Reading the interface of a minibinder and an anti-sigma factor antagonist

The starting design is a 94-residue minibinder that lays its first helix across a helical face of its target, an anti-sigma factor antagonist from Skermania sp. ID1734. All structures and binding outcomes here are computational predictions, and none comes from an assay.

Target sequence, possibly one domain of the protein: MTGMERSNEFFDGVGLQDQIRVEVAWRNRSAVISVCGTIDLATATTMEQAINNVLDAAPDAVVIDLSDVDFFASAGMTILVGAQKRLQRSQQLGIVARPITARPLTLVGLADVLPIYPTLAAALKAERDNG

Starting binder: SKKKKKKEETEEEIERERRELLESMERFLRKIDKFMNKNGLDFFSNSSFLEALDDDDPGGGSSAAQELKKMLKEYKDKLKEILIRMLEKQEKLS

Computed backbone of the complex, before any changes:
């Protein structure tokens, strides 16, 4: 089965020092949005557009995987809060983040409103257990 | 029934608190974004700022770092108030 995977969409609209890569992989009605590189004011729109495209498809669950993010500014956090606000109570949102990226998420209290996982495997396991 | 209606009212109150929490986060993040742009800083990717913000040390650092600590403390205090109200209401449902 070659499903229609939107995982090959590339959102690259900034200069070299602000590059971001976003890939979306669908697994049935659940999506994994993988973000690489720099998330700052100049690149945040690329991540936001990818998230909004996924949410427009009304998924059962979304995992935003920040494992390969080198640089994560406040603009990225604003986008995560916005994503959480868009979801219905029946939909799940999880974040995958390494400790260096998870720390600022905890500082602003986002960990109190959505789960943060150390690995994608952990996030996907939690999704299955809840679904 | 009277019990079902009261449970629904409590659940609505919890949802209102949750939305207030998210809106408070958005307002804070907008303030931080403006503060960072004005000062030429990137608060969340600067490890020395993150370490200073994890620390209870009230002094030290630049004037910008001290102002940021104050903003963060006020914000965290507000979030705690909302979370406590949510937990109290969730206890009523049990």
């Amino acid at each position: 089965m070659t499903g229609m995977e939107r995982s090959n969409e590339f959102f690259d609209g900034v200069g070299l020092q602000d590059q971001i890569r976003v890939e979306v992989a669908w697994r049935n009605r659940s999506a994994v949005i993988s973000v690489c590189g720099t998330i700052d004011l100049a690149t945040a729109t690329t991540m936001e557009q990818a998230i909004n495209n996924v949410l427009d498809a009304a998924p059962d669950a979304v995992v935003i995987d920040l494992s390969d993010v080198d640089f994560f500014a406040s603009a990225g956090m604003t986008i995560l809060v916005g994503a959480q606000k868009r979801l219905q109570r029946s939909q799940q949102l999880g974040i995958v983040a390494r400790p260096i990226t998870a720390r600022p998420l905890t500082l602003v209290g986002l960990a109190d409103v959505l789960p943060i996982y150390p690995t994608l495997a952990a996030a996907l396991k939690a999704e299955r257990d809840n679904g | 029934s009277k019990k079902k209606k009261k449970k629904e009212e409590t659940e609505e109150e919890i949802e209102r608190e949750r939305r207030e929490l998210l809106e408070s986060m958005e307002r804070f993040l907008r303030k931080i974004d403006k503060f960072m742009n004005k000062n030429g800083l990137d608060f969340f990717s600067n490890s020395s700022f993150l370490e200073a913000l994890d620390d209870d040390d009230p002094g030290g650092g630049s004037s910008a770092a001290q102002e940021l600590k104050k903003m963060l403390k006020e914000y965290k205090d507000k979030l705690k108030e909302i979370l406590i109200r949510m937990l109290e209401k969730q206890e009523k449902l049990s």

Target residues are always labelled as such; all others are the binder's. In helix 1, Leu21, Leu22, Met25 and Leu29 cover a greasy patch including target Met77, Val81, Leu110 and Val113, while Glu15 and Glu26 form salt bridges with target Arg89 and Lys85. Loop residue Phe44 rests against target Met77 and Val108. From helix 3, Tyr75 hydrogen-bonds to the backbone of target Val108.

In each round, a script mutates the current lead, initially this design. The mutations come in groups, so explanations are inferences.

Q: In round 1, is the p.Glu15Asp + p.Phe43Glu + p.Leu72Tyr variant predicted to bind less well than the current lead?

A: No, it is predicted to bind better, and becomes the lead. In helix 3, Leu72 only grazed target Leu107; Tyr72 packs against it and hydrogen-bonds to its backbone, a plausible gain. Asp15 keeps the bridge to target Arg89. In the loop, Phe43 had no lasting contact, whereas Glu43 meets target Leu41 and Asp40, despite sharing the latter's charge.

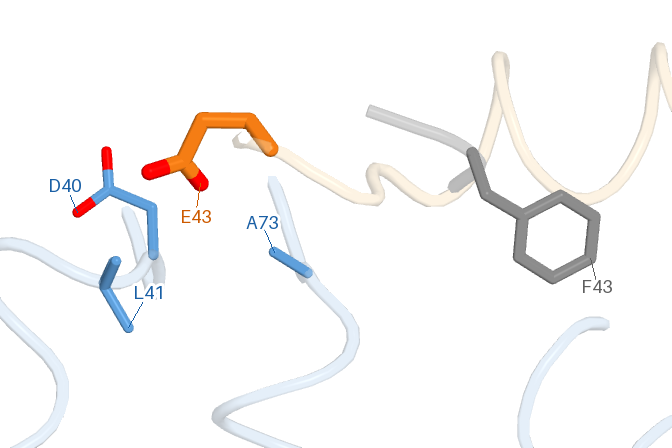
p.Phe43Glu near target Asp40, Leu41 and Ala73, with the old binder laid onto the new pose, the old side chain gray, the new orange and target residues blue. These views use one predicted model apiece and draw its polar contacts as dashes; some don't hold up in repeat predictions, and the text doesn't count them.

Q: For round 2, what is the predicted effect of p.Asp15Asn + p.Glu26Arg on complex formation?

A: It is predicted to be strongly disfavoured. Neutral Asn15 still touches target Arg89 but cannot form a salt bridge, and Arg26 faces target Lys85 with a like charge. Glu23 picks up a bridge to that lysine, apparently too little compensation.

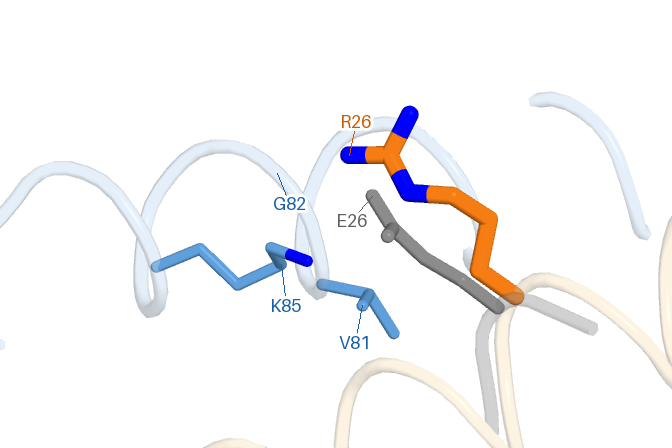
p.Glu26Arg near target Val81, Gly82 and Lys85.

Q: Up, down or flat in round 3: predicted binding after p.Glu26Lys + p.Phe44Glu + p.Asn46Met?

A: Far down. No reliable placement emerges, so the new contacts are unknown. Lys26 removes the acid that paired with target Lys85, and Glu44 replaces a ring with a charge. In helix 2, Asn46 had only brushed target Ala73 and Pro104.

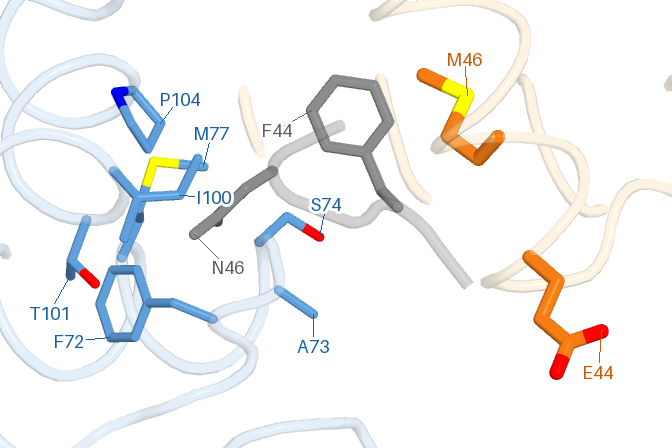
p.Asn46Met and p.Phe44Glu near target Ser74, Met77 and Pro104, with the variant laid onto the earlier design's pose.

Q: In round 4, how should p.Leu22Gln + p.Leu83Asn compare with the current lead?

A: Binding is likely much impaired, again without a trustworthy pose. Leu22 lay against target Val81, Gln84 and Lys85, and Leu83, in helix 3, against target Asp112. Amides are poor substitutes for leucine in nonpolar packing, though either mutation could be responsible.

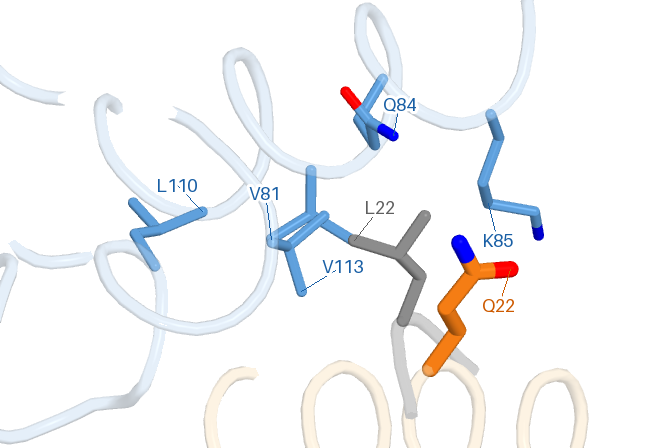
p.Leu22Gln near target Val81, Gln84 and Lys85.

Q: Would round 5's p.Glu11Leu + p.Arg18Lys + p.Leu83Lys make a weaker binder?

A: Not weaker; stronger, by prediction, and it takes the lead. Lys83 keeps leucine's packing on target Asp112 and adds a salt bridge, as a long, positively tipped chain can. In helix 1, Leu11 settles against target Arg89, which Glu11 hardly reached, and Glu8 gains a bridge to it. Lys18 gives up only faint contacts.

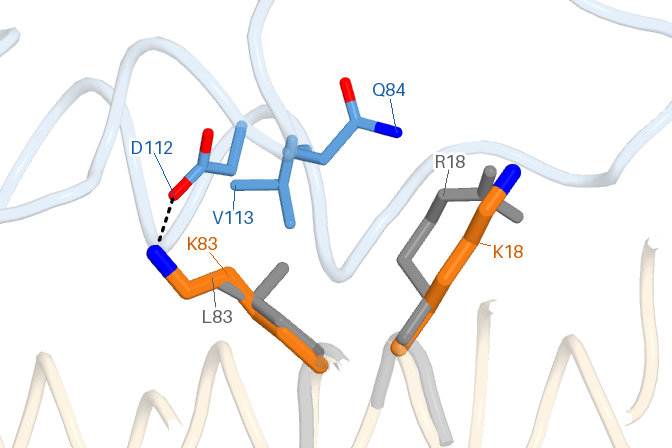
p.Leu83Lys and p.Arg18Lys near target Gln84, Asp112 and Val113.

Q: Is round 6's p.Met25Ala + p.Asn46Ile + p.Tyr75Val variant predicted to bind more strongly than the current lead?

A: No, the prediction is weaker binding. Met25 reached target Val81, Gly109, Leu110 and Val113; little Ala25 retains only target Leu110. Val75 loses tyrosine's packing and hydrogen bond at target Val108. These losses seem to outweigh Ile46's new contacts around target Met77 and Pro104.

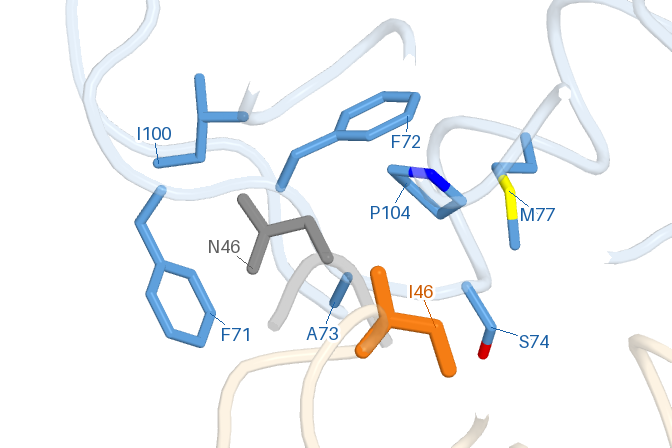
p.Asn46Ile near target Ala73, Ser74, Met77 and Pro104.

Q: In round 7, is p.Glu23Asp + p.Glu26Lys + p.Ile84Lys expected to bind less well than the current lead?

A: No, about as well in the prediction, so the lead stays. Lys26 trades its bridge to target Lys85 for a like charge, but packs on target Val81, while Asp23 takes over the bridge. That may compensate, although Glu23's bridge did not rescue round 2. Position 84, in helix 3, stays off the target.

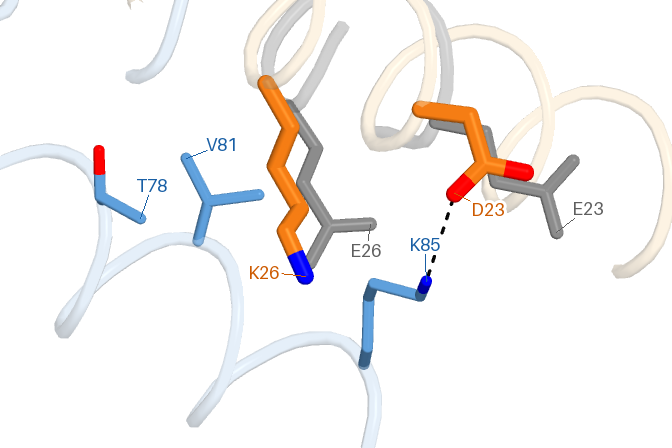
p.Glu26Lys and p.Glu23Asp near target Thr78, Val81 and Lys85.

Q: For round 8, what does p.Lys7Arg + p.Asp54Asn do to predicted complex formation?

A: It is essentially unaffected, and the lead stands. Position 7, in helix 1, has no persistent contact either way. Loop residue Asn54 sits closer against target Leu107 than aspartate did, without evident benefit.

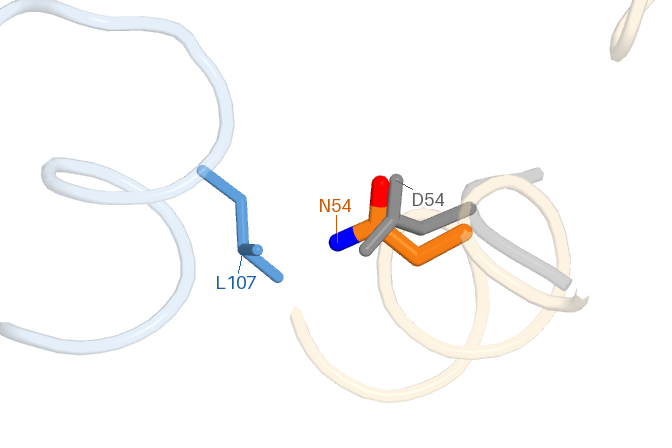
p.Asp54Asn near target Leu107.

Q: Up, down or flat in round 9: predicted binding after p.Leu21Met + p.Met25Ile?

A: Up, giving a new lead. Met21 keeps target Val113 and also reaches target Asp112. Branched Ile25 exchanges target Val113 for target Val108, remaining on the greasy patch. Phe44 and Asn46 gain hydrogen bonds to the backbone at target Ser74 and Phe72, so better seating of the loop may contribute.

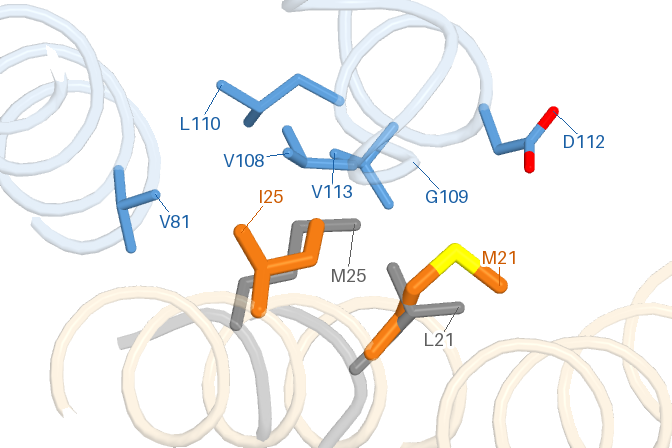
p.Met25Ile and p.Leu21Met near target Val81, Val108, Leu110, Asp112 and Val113.

Q: In round 10, how should p.Ile25Met + p.Glu26Lys + p.Tyr72Phe compare with the current lead?

A: Binding is likely impaired. Met25 lets go of target Val108, and Lys26 puts a like charge beside target Lys85 with no replacement bridge. Phe72, lacking the hydroxyl, loses the hydrogen bond to target Leu107 and most of its packing there.

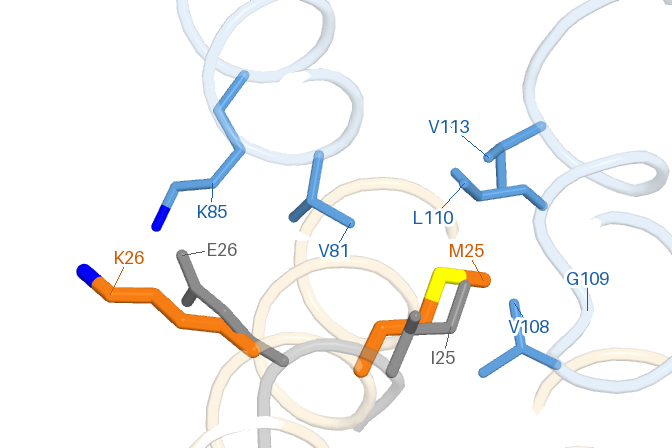
p.Ile25Met and p.Glu26Lys near target Val81, Lys85 and Val108.

Q: Would round 11's p.Asp15Gln + p.Glu23Ser + p.Phe28His make a weaker binder?

A: Yes, it is predicted to be weaker. Gln15 hydrogen-bonds to the backbone of target Leu87 but forfeits the bridge to target Arg89. In helix 1, the more polar His28 loses phenylalanine's contact with target Val108, while position 23 remains marginal. The binder shifts, and Met21 leaves target Asp112 and Val113.

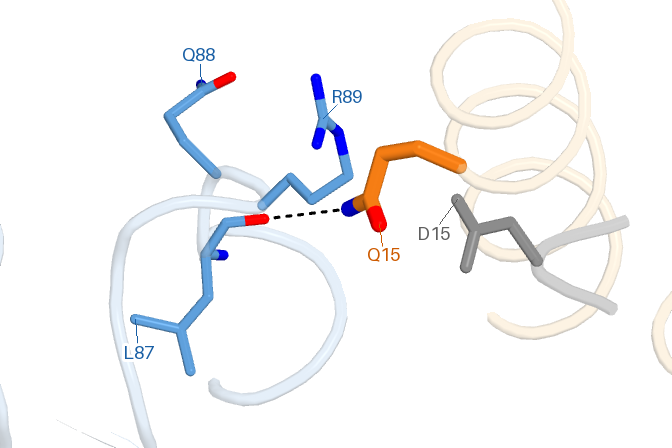
p.Asp15Gln near target Leu87, Gln88 and Arg89.

Q: Is round 12's p.Ile25Gln + p.Leu79Tyr variant predicted to bind more strongly than the current lead?

A: No, far more weakly in the prediction. The binder moves: Gln25 leaves the greasy patch to hydrogen-bond with target Asp70, and helix 3's Tyr79 goes from the fringe of target Val108 to target Thr38, Asp70 and Phe71. Three residues lose hold of target Arg89. A polar group at 25 probably suits the original site poorly, though tyrosine's bulk could also matter.

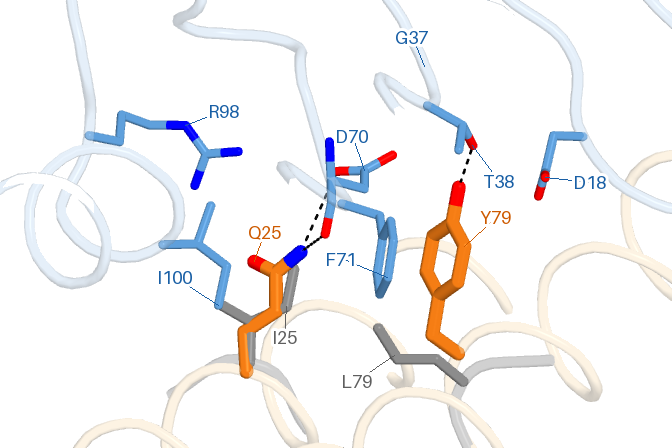
p.Ile25Gln and p.Leu79Tyr near target Thr38, Asp70, Phe71 and Ile100, with the old binder laid onto the new pose.

Q: In round 13, is p.Arg19Asp + p.Asp33Leu + p.Asn46Trp expected to bind less well than the current lead?

A: Yes, predicted binding falls. In helix 1, Asp19 removes a like charge near target Lys85, but Leu33 cannot keep the hydrogen bond to target Ser74. Trp46 trades hydrogen bonds with target Phe72 for packing around target Met77. Ile25 and Leu29 also lose contacts, suggesting a poorer fit.

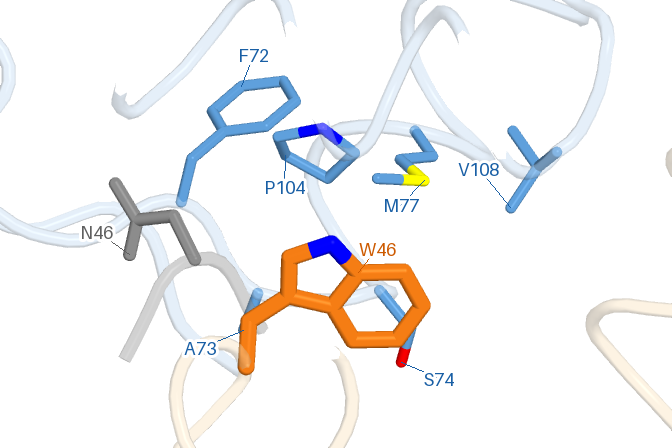
p.Asn46Trp near target Ala73, Ser74 and Met77, with the old binder laid onto the new pose.

Q: For round 14, what is the predicted effect of p.Glu12Asp + p.Asn46Glu on complex formation?

A: It is predicted to be favoured, and this variant becomes the lead. In helix 1, Asp12 bridges to target Arg89, which Glu12 only skimmed. Glu46 leaves target Phe71 and Phe72 to pack on target Pro104 and pair with target Arg103. Glu43 gains hydrogen bonds to target Ser74 and Ala75. These polar links seem to outweigh some lost packing by Met21 and Ile25.

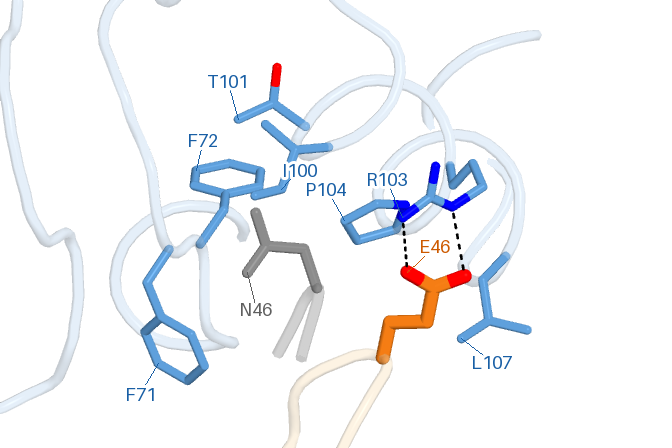
p.Asn46Glu near target Phe72, Arg103 and Pro104.

Q: Up, down or flat in round 15: predicted binding after p.Asn37Glu + p.Phe44Glu?

A: Down. Position 37, in helix 1, makes no lasting contact, so suspicion falls on 44. Phe44 packed on target Met77, Leu107 and Val108 and shared a backbone hydrogen bond with target Ser74. Charged Glu44, ill suited to that nonpolar surface, touches only target Phe71, and Glu43 loses its recently gained hydrogen bonds.

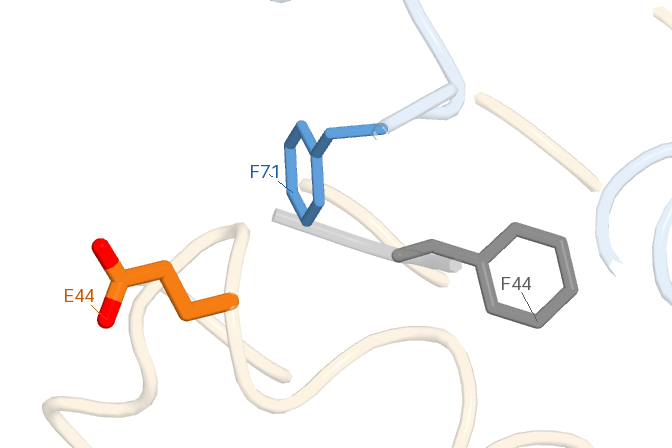
p.Phe44Glu near target Phe71, with the old binder laid onto the new pose.

Q: In round 16, how should p.Arg19Asn + p.Glu23Asp + p.Arg27Asp compare with the current lead?

A: Binding is likely comparable, so the lead is kept. Asn19 removes the like charge near target Lys85, Asp23 bridges to it, and position 27, also in helix 1, stays clear. The contacts do not explain the lack of gain.

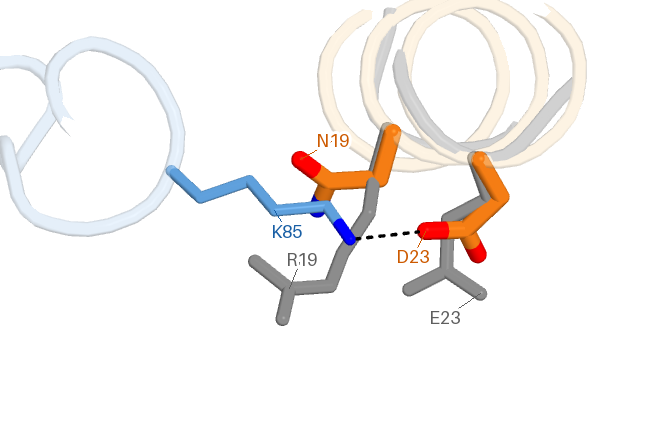
p.Glu23Asp and p.Arg19Asn near target Lys85.

Q: Would round 17's p.Met21Asn + p.Asp33His + p.Glu46Gln make a weaker binder?

A: Yes, much weaker by prediction. Short, polar Asn21 loses target Val113. Gln46, glutamate's uncharged counterpart, loses both the bridge to target Arg103 and the packing on target Pro104. His33 keeps the hydrogen bond to target Ser74 and adds target Leu41, making it the least obvious culprit.

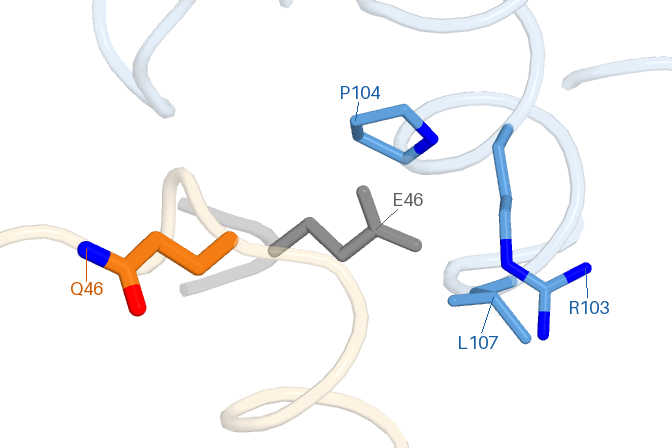
p.Glu46Gln near target Arg103, Pro104 and Leu107.

Q: Is round 18's p.Arg16Asp + p.Phe35Ile variant predicted to bind more strongly than the current lead?

A: No, the prediction is weaker. Neither helix 1 position steadily touches the target, before or after, so their contacts give no explanation. Glu43 loses its hydrogen bonds to target Ser74 and Ala75, hinting at an indirect effect on the loop.

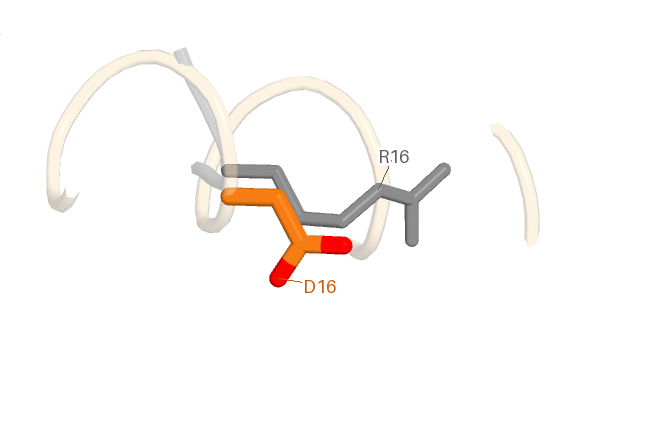
p.Arg16Asp, with no target residue close enough to draw.

Q: In round 19, is p.Asp15Trp + p.Lys18Phe expected to bind less well than the current lead?

A: Yes, predicted binding is far poorer, in a different pose. Trp15 gives up the bridge to target Arg89 and lands on target Val81 and Lys85. Phe18 lies on target Val81 and Leu110, whereas lysine just brushed target Val113. The rings appear to take over the surface that Leu22 and Ile25 occupied.

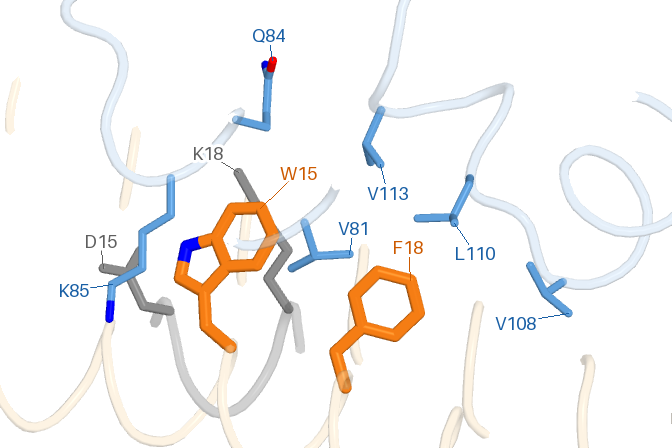
p.Asp15Trp and p.Lys18Phe near target Val81, Lys85 and Leu110, with the old binder laid onto the new pose.

The best design overall comes from round 14 and also carries the mutations of rounds 1, 5 and 9. It is predicted to bind far better than the start, with a confidently modelled interface.

Final binder: SKKKKKKEETLDEIDREKREMLESIERFLRKIDKFMNKNGLDEFSESSFLEALDDDDPGGGSSAAQELKKMYKEYKDKLKEIKIRMLEKQEKLS

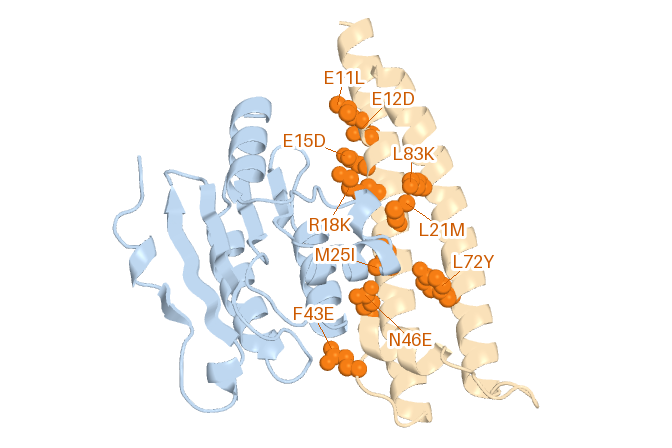
The final complex, with the target pale blue, the binder pale orange and side chains differing from the start as orange spheres.

For this target, the predictions favour a nonpolar core: Met21, Leu22, Ile25, Leu29 and Phe44 over target Met77, Val81, Val108, Leu110 and Val113. Tyrosines at 72 and 75 add both packing and hydrogen bonds to the backbone of target Leu107 and Val108, while Asp33 and Glu43 hydrogen-bond to target Ser74.

Around that core they favour matched charges: acids at 12 and 15 for target Arg89, at 26 for target Lys85 and at 46 for target Arg103, and lysine at 83 for target Asp112. Extra charge matching at 19 and 23 brings no evident gain.

They disfavour polar or tiny residues in the core, neutral residues at 15 and large hydrophobic ones at 46. A positive charge at 26 is tolerated only in the variant that also carries Asp23. These preferences all come from grouped mutations, so each is provisional.